Substitutions in a nanobody designed against an ArsR-family regulator

The target was a DNA-binding transcriptional regulator of the ArsR family from Actinomadura.

Target sequence: MPDQATSSSLPEPELRCGAVVEPPSEKLREFLRGLASEQRQQMLELFAGGVELTVGTVAERLGVGQSNASQQLAVLRRGGLLTSRKDGKQVRYRVDTRSVERSLTELQAYLRTCCPPQDDNAADA

Starting nanobody (VHH, 118 residues): QVQLQESGGGLVQAGGSLRLSCAASGTISSFLGAGWYRQAPGKERELVAGIFFLGITTYADSVKSRFTISRDNAKNTVYLQMNSLKPEDTAVYYCAALTLSEGLSLYWGQGTQVTVSS

The site was largely helical, with hydrophobic target residues such as Phe31, Leu35, Leu44 and Leu104 lying among polar ones such as Gln41, Glu45 and Gln108. The nanobody met it with all three complementarity-determining loops (CDRs) and part of its framework. Residues are numbered sequentially along each chain, not by an antibody scheme.

All structures and outcomes here came from computation, not from measurement. Each variant was made from the best design so far, called the baseline, and compared with it.

1. The substitution p.Leu100Tyr changed a CDR3 leucine that lay against target Leu32, Leu35 and Ala36. The variant outperformed the starting design in silico and became the baseline. Tyr100 kept only the Ala36 contact, and binder Leu54 lost touch with target Leu44, so the contacts did not explain the gain.

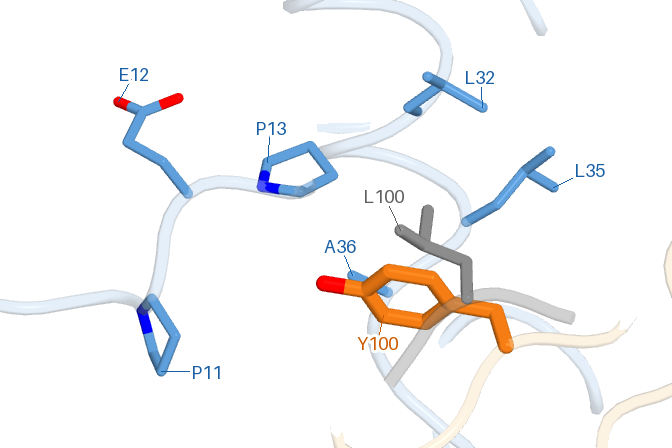
The p.Leu100Tyr substitution, with the old side chain in gray, the new one in orange and target residues, including Leu32, Leu35 and Ala36, in blue. Here and below, any dashes link polar atoms that lie close in one sampled model; the text counts only contacts that most of the models share.

2. In CDR2, p.Leu54His replaced a leucine touching target Glu45, Ala48 and Val95. The predicted effect was strongly negative, and leucine stayed. No reliable pose emerged, but a polar imidazole ring may have been a poor partner for the nonpolar alanine and valine.

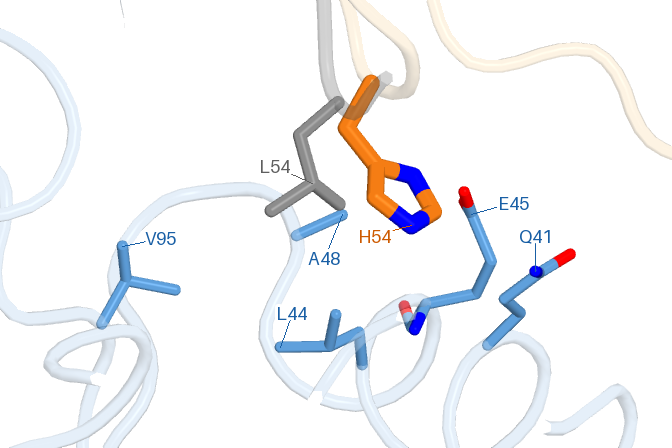
The p.Leu54His variant laid onto the baseline pose, near target Glu45, Ala48 and Val95.

3. Binder Leu104, in CDR3, rested on target Leu32 before p.Leu104Lys. This variant came out far behind in the prediction and was dropped. It could not be placed on the target with confidence. One plausible cause was the cost of stripping water from a charged group at a hydrophobic contact.

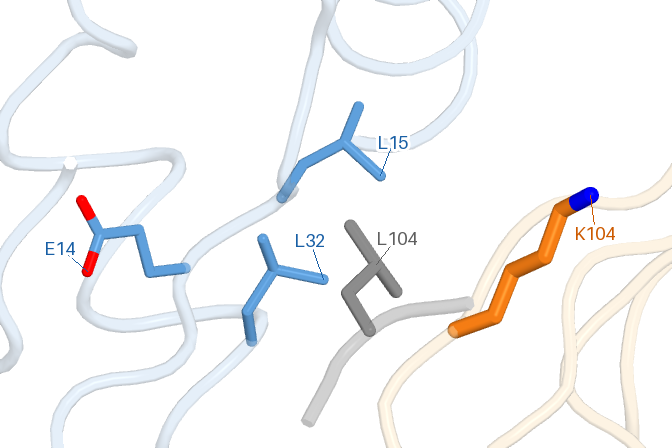
The p.Leu104Lys variant laid onto the baseline pose, near target Glu14, Leu15 and Leu32.

4. With p.Ile56Tyr, an aromatic ring replaced a CDR2 isoleucine that contacted target Leu104. The prediction was essentially unchanged, so Ile56 remained. Tyr56 lay against target Val100, Glu101 and Leu104 and hydrogen-bonded to Thr97. There was apparently room for a larger residue, but extra contacts did not amount to a better design.

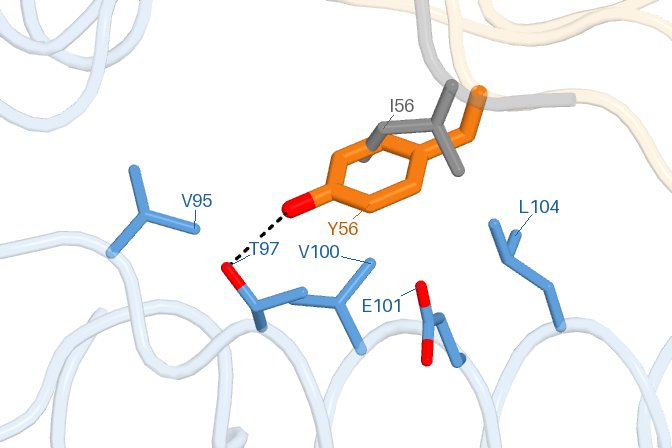
The p.Ile56Tyr substitution beside target Thr97, Val100, Glu101 and Leu104.

5. The CDR1 substitution p.Phe31Met altered a residue with no consistent target contact. The variant came out far ahead in the prediction, and Met31 joined Tyr100 in the baseline. Methionine made no lasting contact either. Elsewhere, binder Arg45 gained a hydrogen bond to the backbone of target Arg112, while binder Tyr94 and Tyr100 reached target Pro117 and Glu38, respectively. The benefit was probably indirect, perhaps because a more flexible side chain let the loops settle differently.

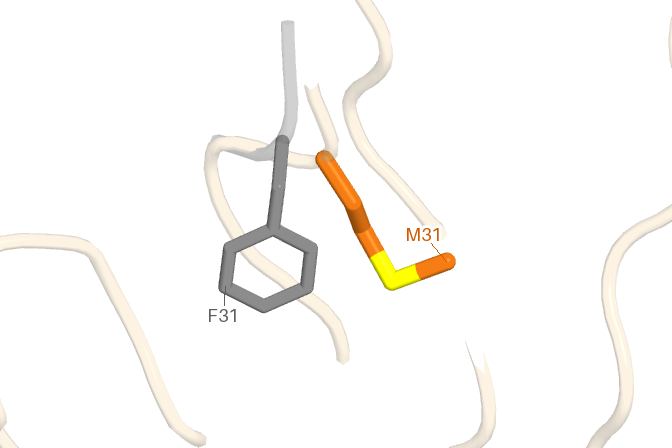
The p.Phe31Met substitution, with no target residue close enough to be drawn.

6. Next, p.Tyr100Leu restored the original residue where tyrosine now spanned target Ala36, Ser37, Glu38 and Gln41. It underperformed greatly in silico, and Tyr100 was kept. Leucine reached only target Leu35 and Ala36. Binder Arg45 also lost its bond to target Arg112, and binder Trp108 its contact with target Leu111. A broad ring seemed to cover this stretch better than a shorter aliphatic group.

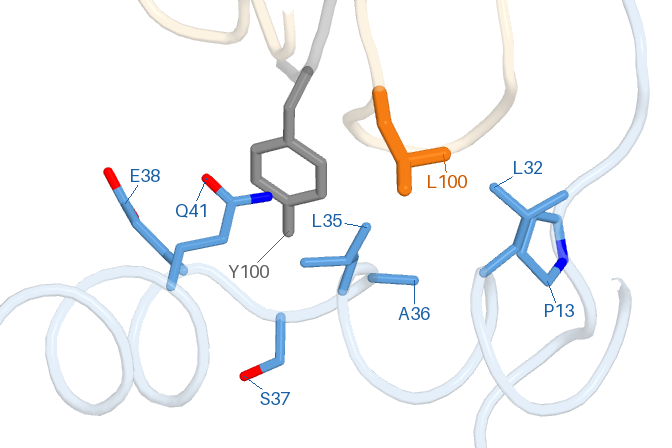
The p.Tyr100Leu substitution near target Leu35, Ala36, Ser37, Glu38 and Gln41.

7. The variant p.Leu104Met put an unbranched chain in place of the binder leucine touching target Leu32 and Ala36. Its predicted effect was negative, and it was not retained. Methionine kept both contacts and added target Leu35, but binder Arg45 no longer lay against target Pro117. The added reach may not have repaid the cost of ordering a more flexible chain.

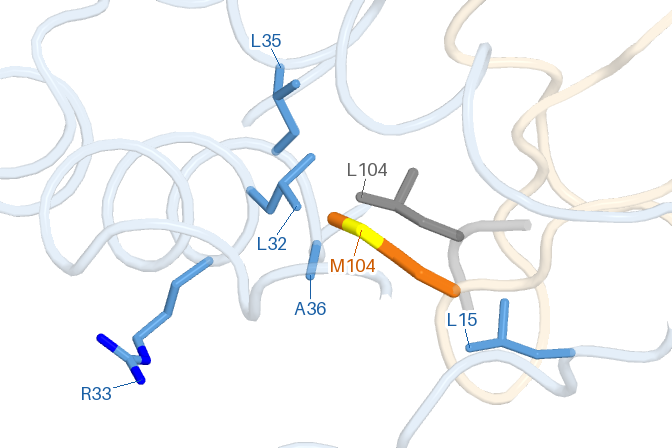
The p.Leu104Met substitution beside target Leu32, Leu35 and Ala36.

8. Binder Leu54 now contacted target Leu44, Glu45, Ala48 and Val95, and p.Leu54Ile exchanged it for its isomer. The variant fell far behind in the prediction and was discarded. Isoleucine retained only Leu44 and Val95, and the pose shifted. Binder Phe52 left target Gln108 and picked up Phe31, Leu35 and Leu81, while binder Tyr37 and Arg45 lost hydrogen bonds to the target backbone. Branching nearer the main chain probably spoiled the fit despite the similar hydrophobicity.

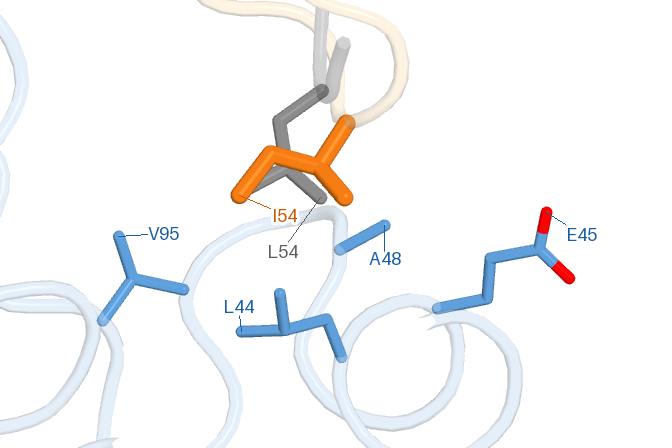
The p.Leu54Ile substitution among target Leu44, Glu45, Ala48 and Val95.

9. In CDR3, p.Glu102Arg reversed the charge of a residue that had no persistent partner on the target. The predicted effect was strongly negative, so glutamate stayed. Arginine found no partner either, yet the nanobody moved. Despite some new contacts elsewhere, binder Ser30 and Tyr37 lost their respective hydrogen bonds to target Gln41 and the Gln108 backbone. Longer-range electrostatics or an altered loop shape may have been responsible.

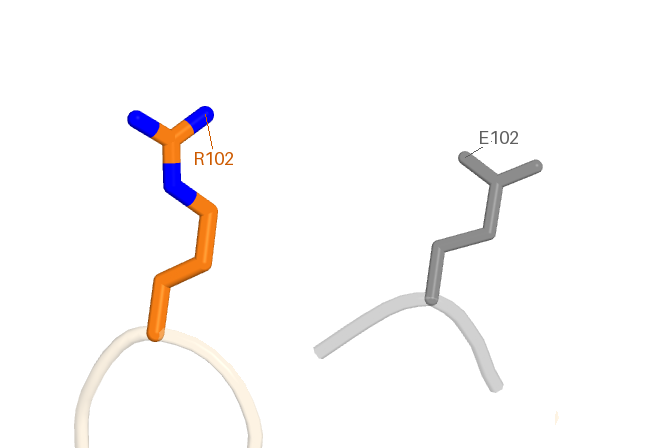
The p.Glu102Arg substitution, with the old binder laid onto the new pose and no target residue near enough to draw.

10. The substitution p.Leu98Val shortened a CDR3 residue that only grazed target Leu15, Leu32 and Leu107. It underperformed by a wide margin in silico and was set aside. Valine just brushed target Leu111. Binder Tyr100 lost target Glu38 and Gln41, and binder Leu104 lost target Ala36, suggesting that Leu98 helped hold its loop neighbours in place.

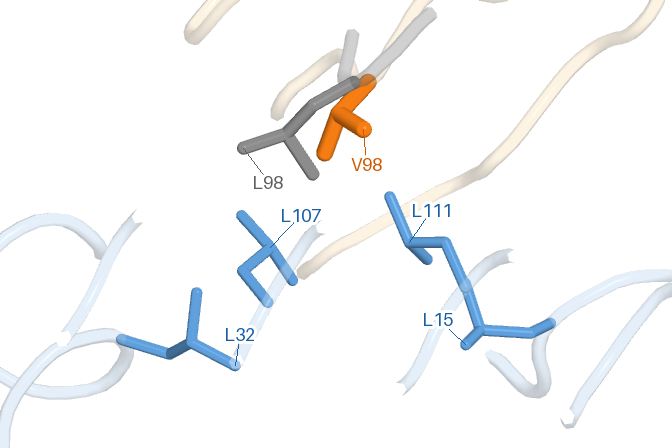
The p.Leu98Val substitution near target Leu15, Leu32, Leu107 and Leu111.

11. With p.Tyr100Phe, the binder ring lying along target Ala36, Ser37, Glu38 and Gln41 lost its hydroxyl. The variant came out about level in the prediction, and tyrosine remained. Phenylalanine kept the same partners, although binder Arg45 and Trp108 lost hydrogen bonds to the target backbone. Taken with the leucine result, this suggested that the ring mattered more than the hydroxyl.

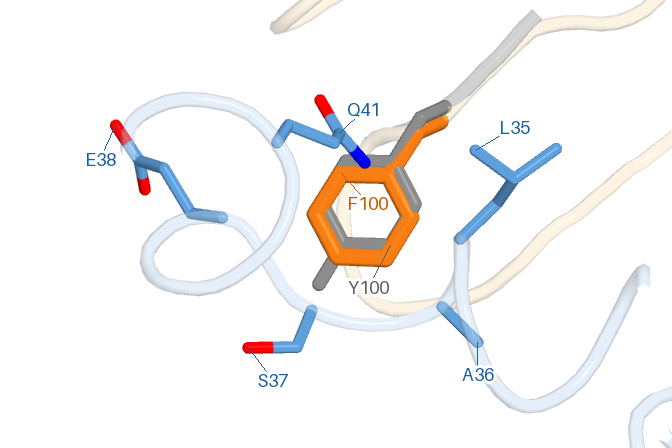
The p.Tyr100Phe substitution beside target Ala36, Ser37, Glu38 and Gln41.

12. The substitution p.Leu54Lys placed a positive charge where the binder leucine met target Leu44, Glu45, Ala48 and Val95. In silico it underperformed heavily, leaving the baseline unchanged. Lysine formed a salt bridge with Glu45 but gave up the nonpolar partners, and the pose shifted. The ion pair apparently could not replace well-fitted hydrophobic packing.

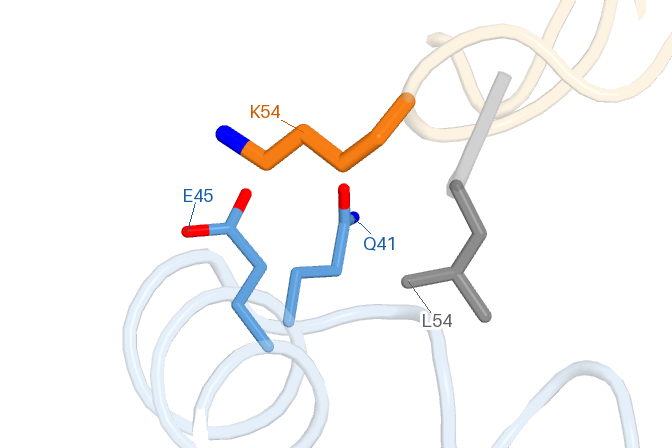
The p.Leu54Lys substitution near target Gln41 and Glu45, with the old binder laid onto the new pose.

13. In CDR2, p.Phe52Tyr added a hydroxyl to a ring resting on target Leu104 and Gln108. The predicted effect was roughly neutral, and Phe52 stayed. Tyrosine preserved both contacts and hydrogen-bonded to Gln108. The backbone of binder Leu54 also gained a bond to target Glu45, while binder Trp108 lost target Pro117. The new hydrogen bonds may have added little because they replaced bonds to water.

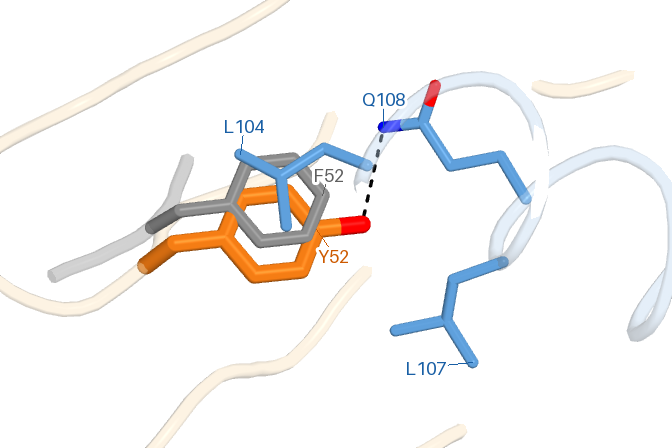
The p.Phe52Tyr substitution beside target Leu104, Leu107 and Gln108.

14. Binder Leu98, in light contact with target Leu15, Leu32 and Leu107, became longer and charged through p.Leu98Arg. The prediction put this variant far behind, and it was dropped. No dependable pose was found. Arginine probably suited neither the leucine-rich surroundings nor the supporting role suggested by the valine variant.

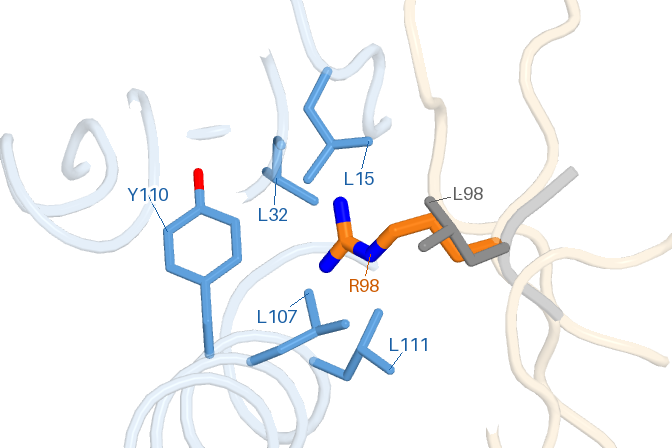
The p.Leu98Arg variant laid onto the baseline pose, near target Leu15, Leu32, Leu107 and Leu111.

15. The CDR2 substitution p.Phe53Leu replaced a ring nestled among target Phe31, Leu35, Leu44, Leu81 and Val100. The predicted effect was large and negative, so Phe53 was retained. Leucine touched only Leu44. Binder Phe52 picked up target Phe31 and Leu35 but lost Gln108, and binder Ile56 traded target Leu104 for Val100. Leucine seemed too small for the pocket, with its neighbours compensating at the expense of their own contacts.

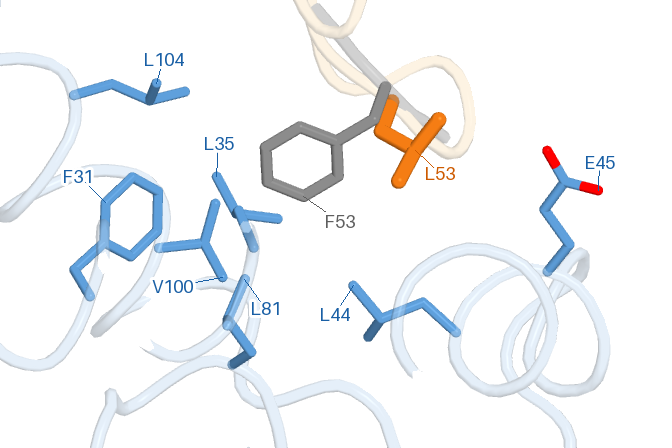
The p.Phe53Leu substitution among target Phe31, Leu35, Leu44, Leu81 and Val100.

16. In CDR1, p.Ser30Glu changed a serine that hydrogen-bonded to target Gln41. The variant underperformed severely in silico and was not kept. Glutamate still touched Gln41 but without the bond, and binder Trp108 lost contact with target Leu111. The longer, charged chain probably could not reproduce the geometry of the serine.

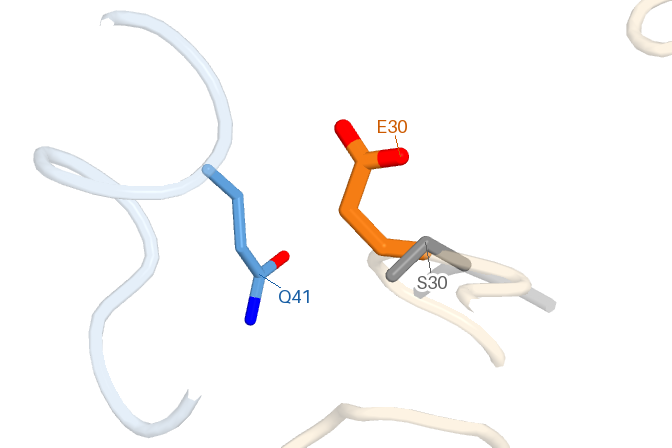
The p.Ser30Glu substitution beside target Gln41.

17. The substitution p.Phe52Pro removed the binder's aromatic ring from target Leu104 and Gln108. It came out far behind in the prediction, and the baseline stood. The modelled placement was too uncertain to assign contacts. Proline offers less surface and constrains the backbone, so it may also have distorted the loop carrying Phe53 and Leu54.

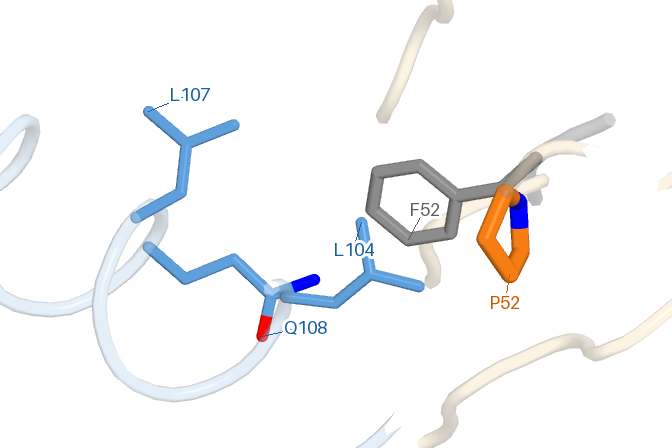
The p.Phe52Pro substitution near target Leu104, Leu107 and Gln108.

The best design carried p.Phe31Met and p.Leu100Tyr. It far outperformed the starting nanobody in silico, and its interface was predicted with confidence.

Final sequence: QVQLQESGGGLVQAGGSLRLSCAASGTISSMLGAGWYRQAPGKERELVAGIFFLGITTYADSVKSRFTISRDNAKNTVYLQMNSLKPEDTAVYYCAALTYSEGLSLYWGQGTQVTVSS

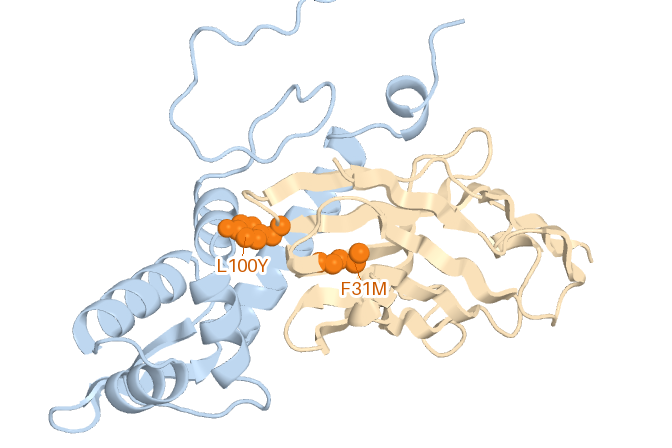
The final complex, with the target in pale blue, the binder in pale orange and the side chains that differ from the start as orange spheres.

On this target, the predictions favored a closely fitted hydrophobic CDR2. That meant phenylalanine at binder position 53 in the pocket around target Phe31, Leu35 and Leu44, leucine at 54, and phenylalanine or tyrosine at 52, while 56 accepted isoleucine or tyrosine. In CDR3 they favored an aromatic ring at 100, lying along target Ala36 to Gln41, with leucines at 98 and 104. In CDR1 they preferred serine at 30, bonded to target Gln41. Binder Met31 and Glu102 were preferred to the alternatives tried, even without direct contacts. Framework Tyr37, Arg45 and Trp108 supplied modelled hydrogen bonds to the target backbone, though they were never varied.

The predictions disfavored positive charge at binder positions 54, 98, 102 and 104, glutamate at 30, proline at 52 and smaller side chains at 53 and 98. Histidine at 54 also fared poorly, as did even the conservative choices of isoleucine at 54 and methionine at 104, which suggested that shape counted as well as hydrophobicity.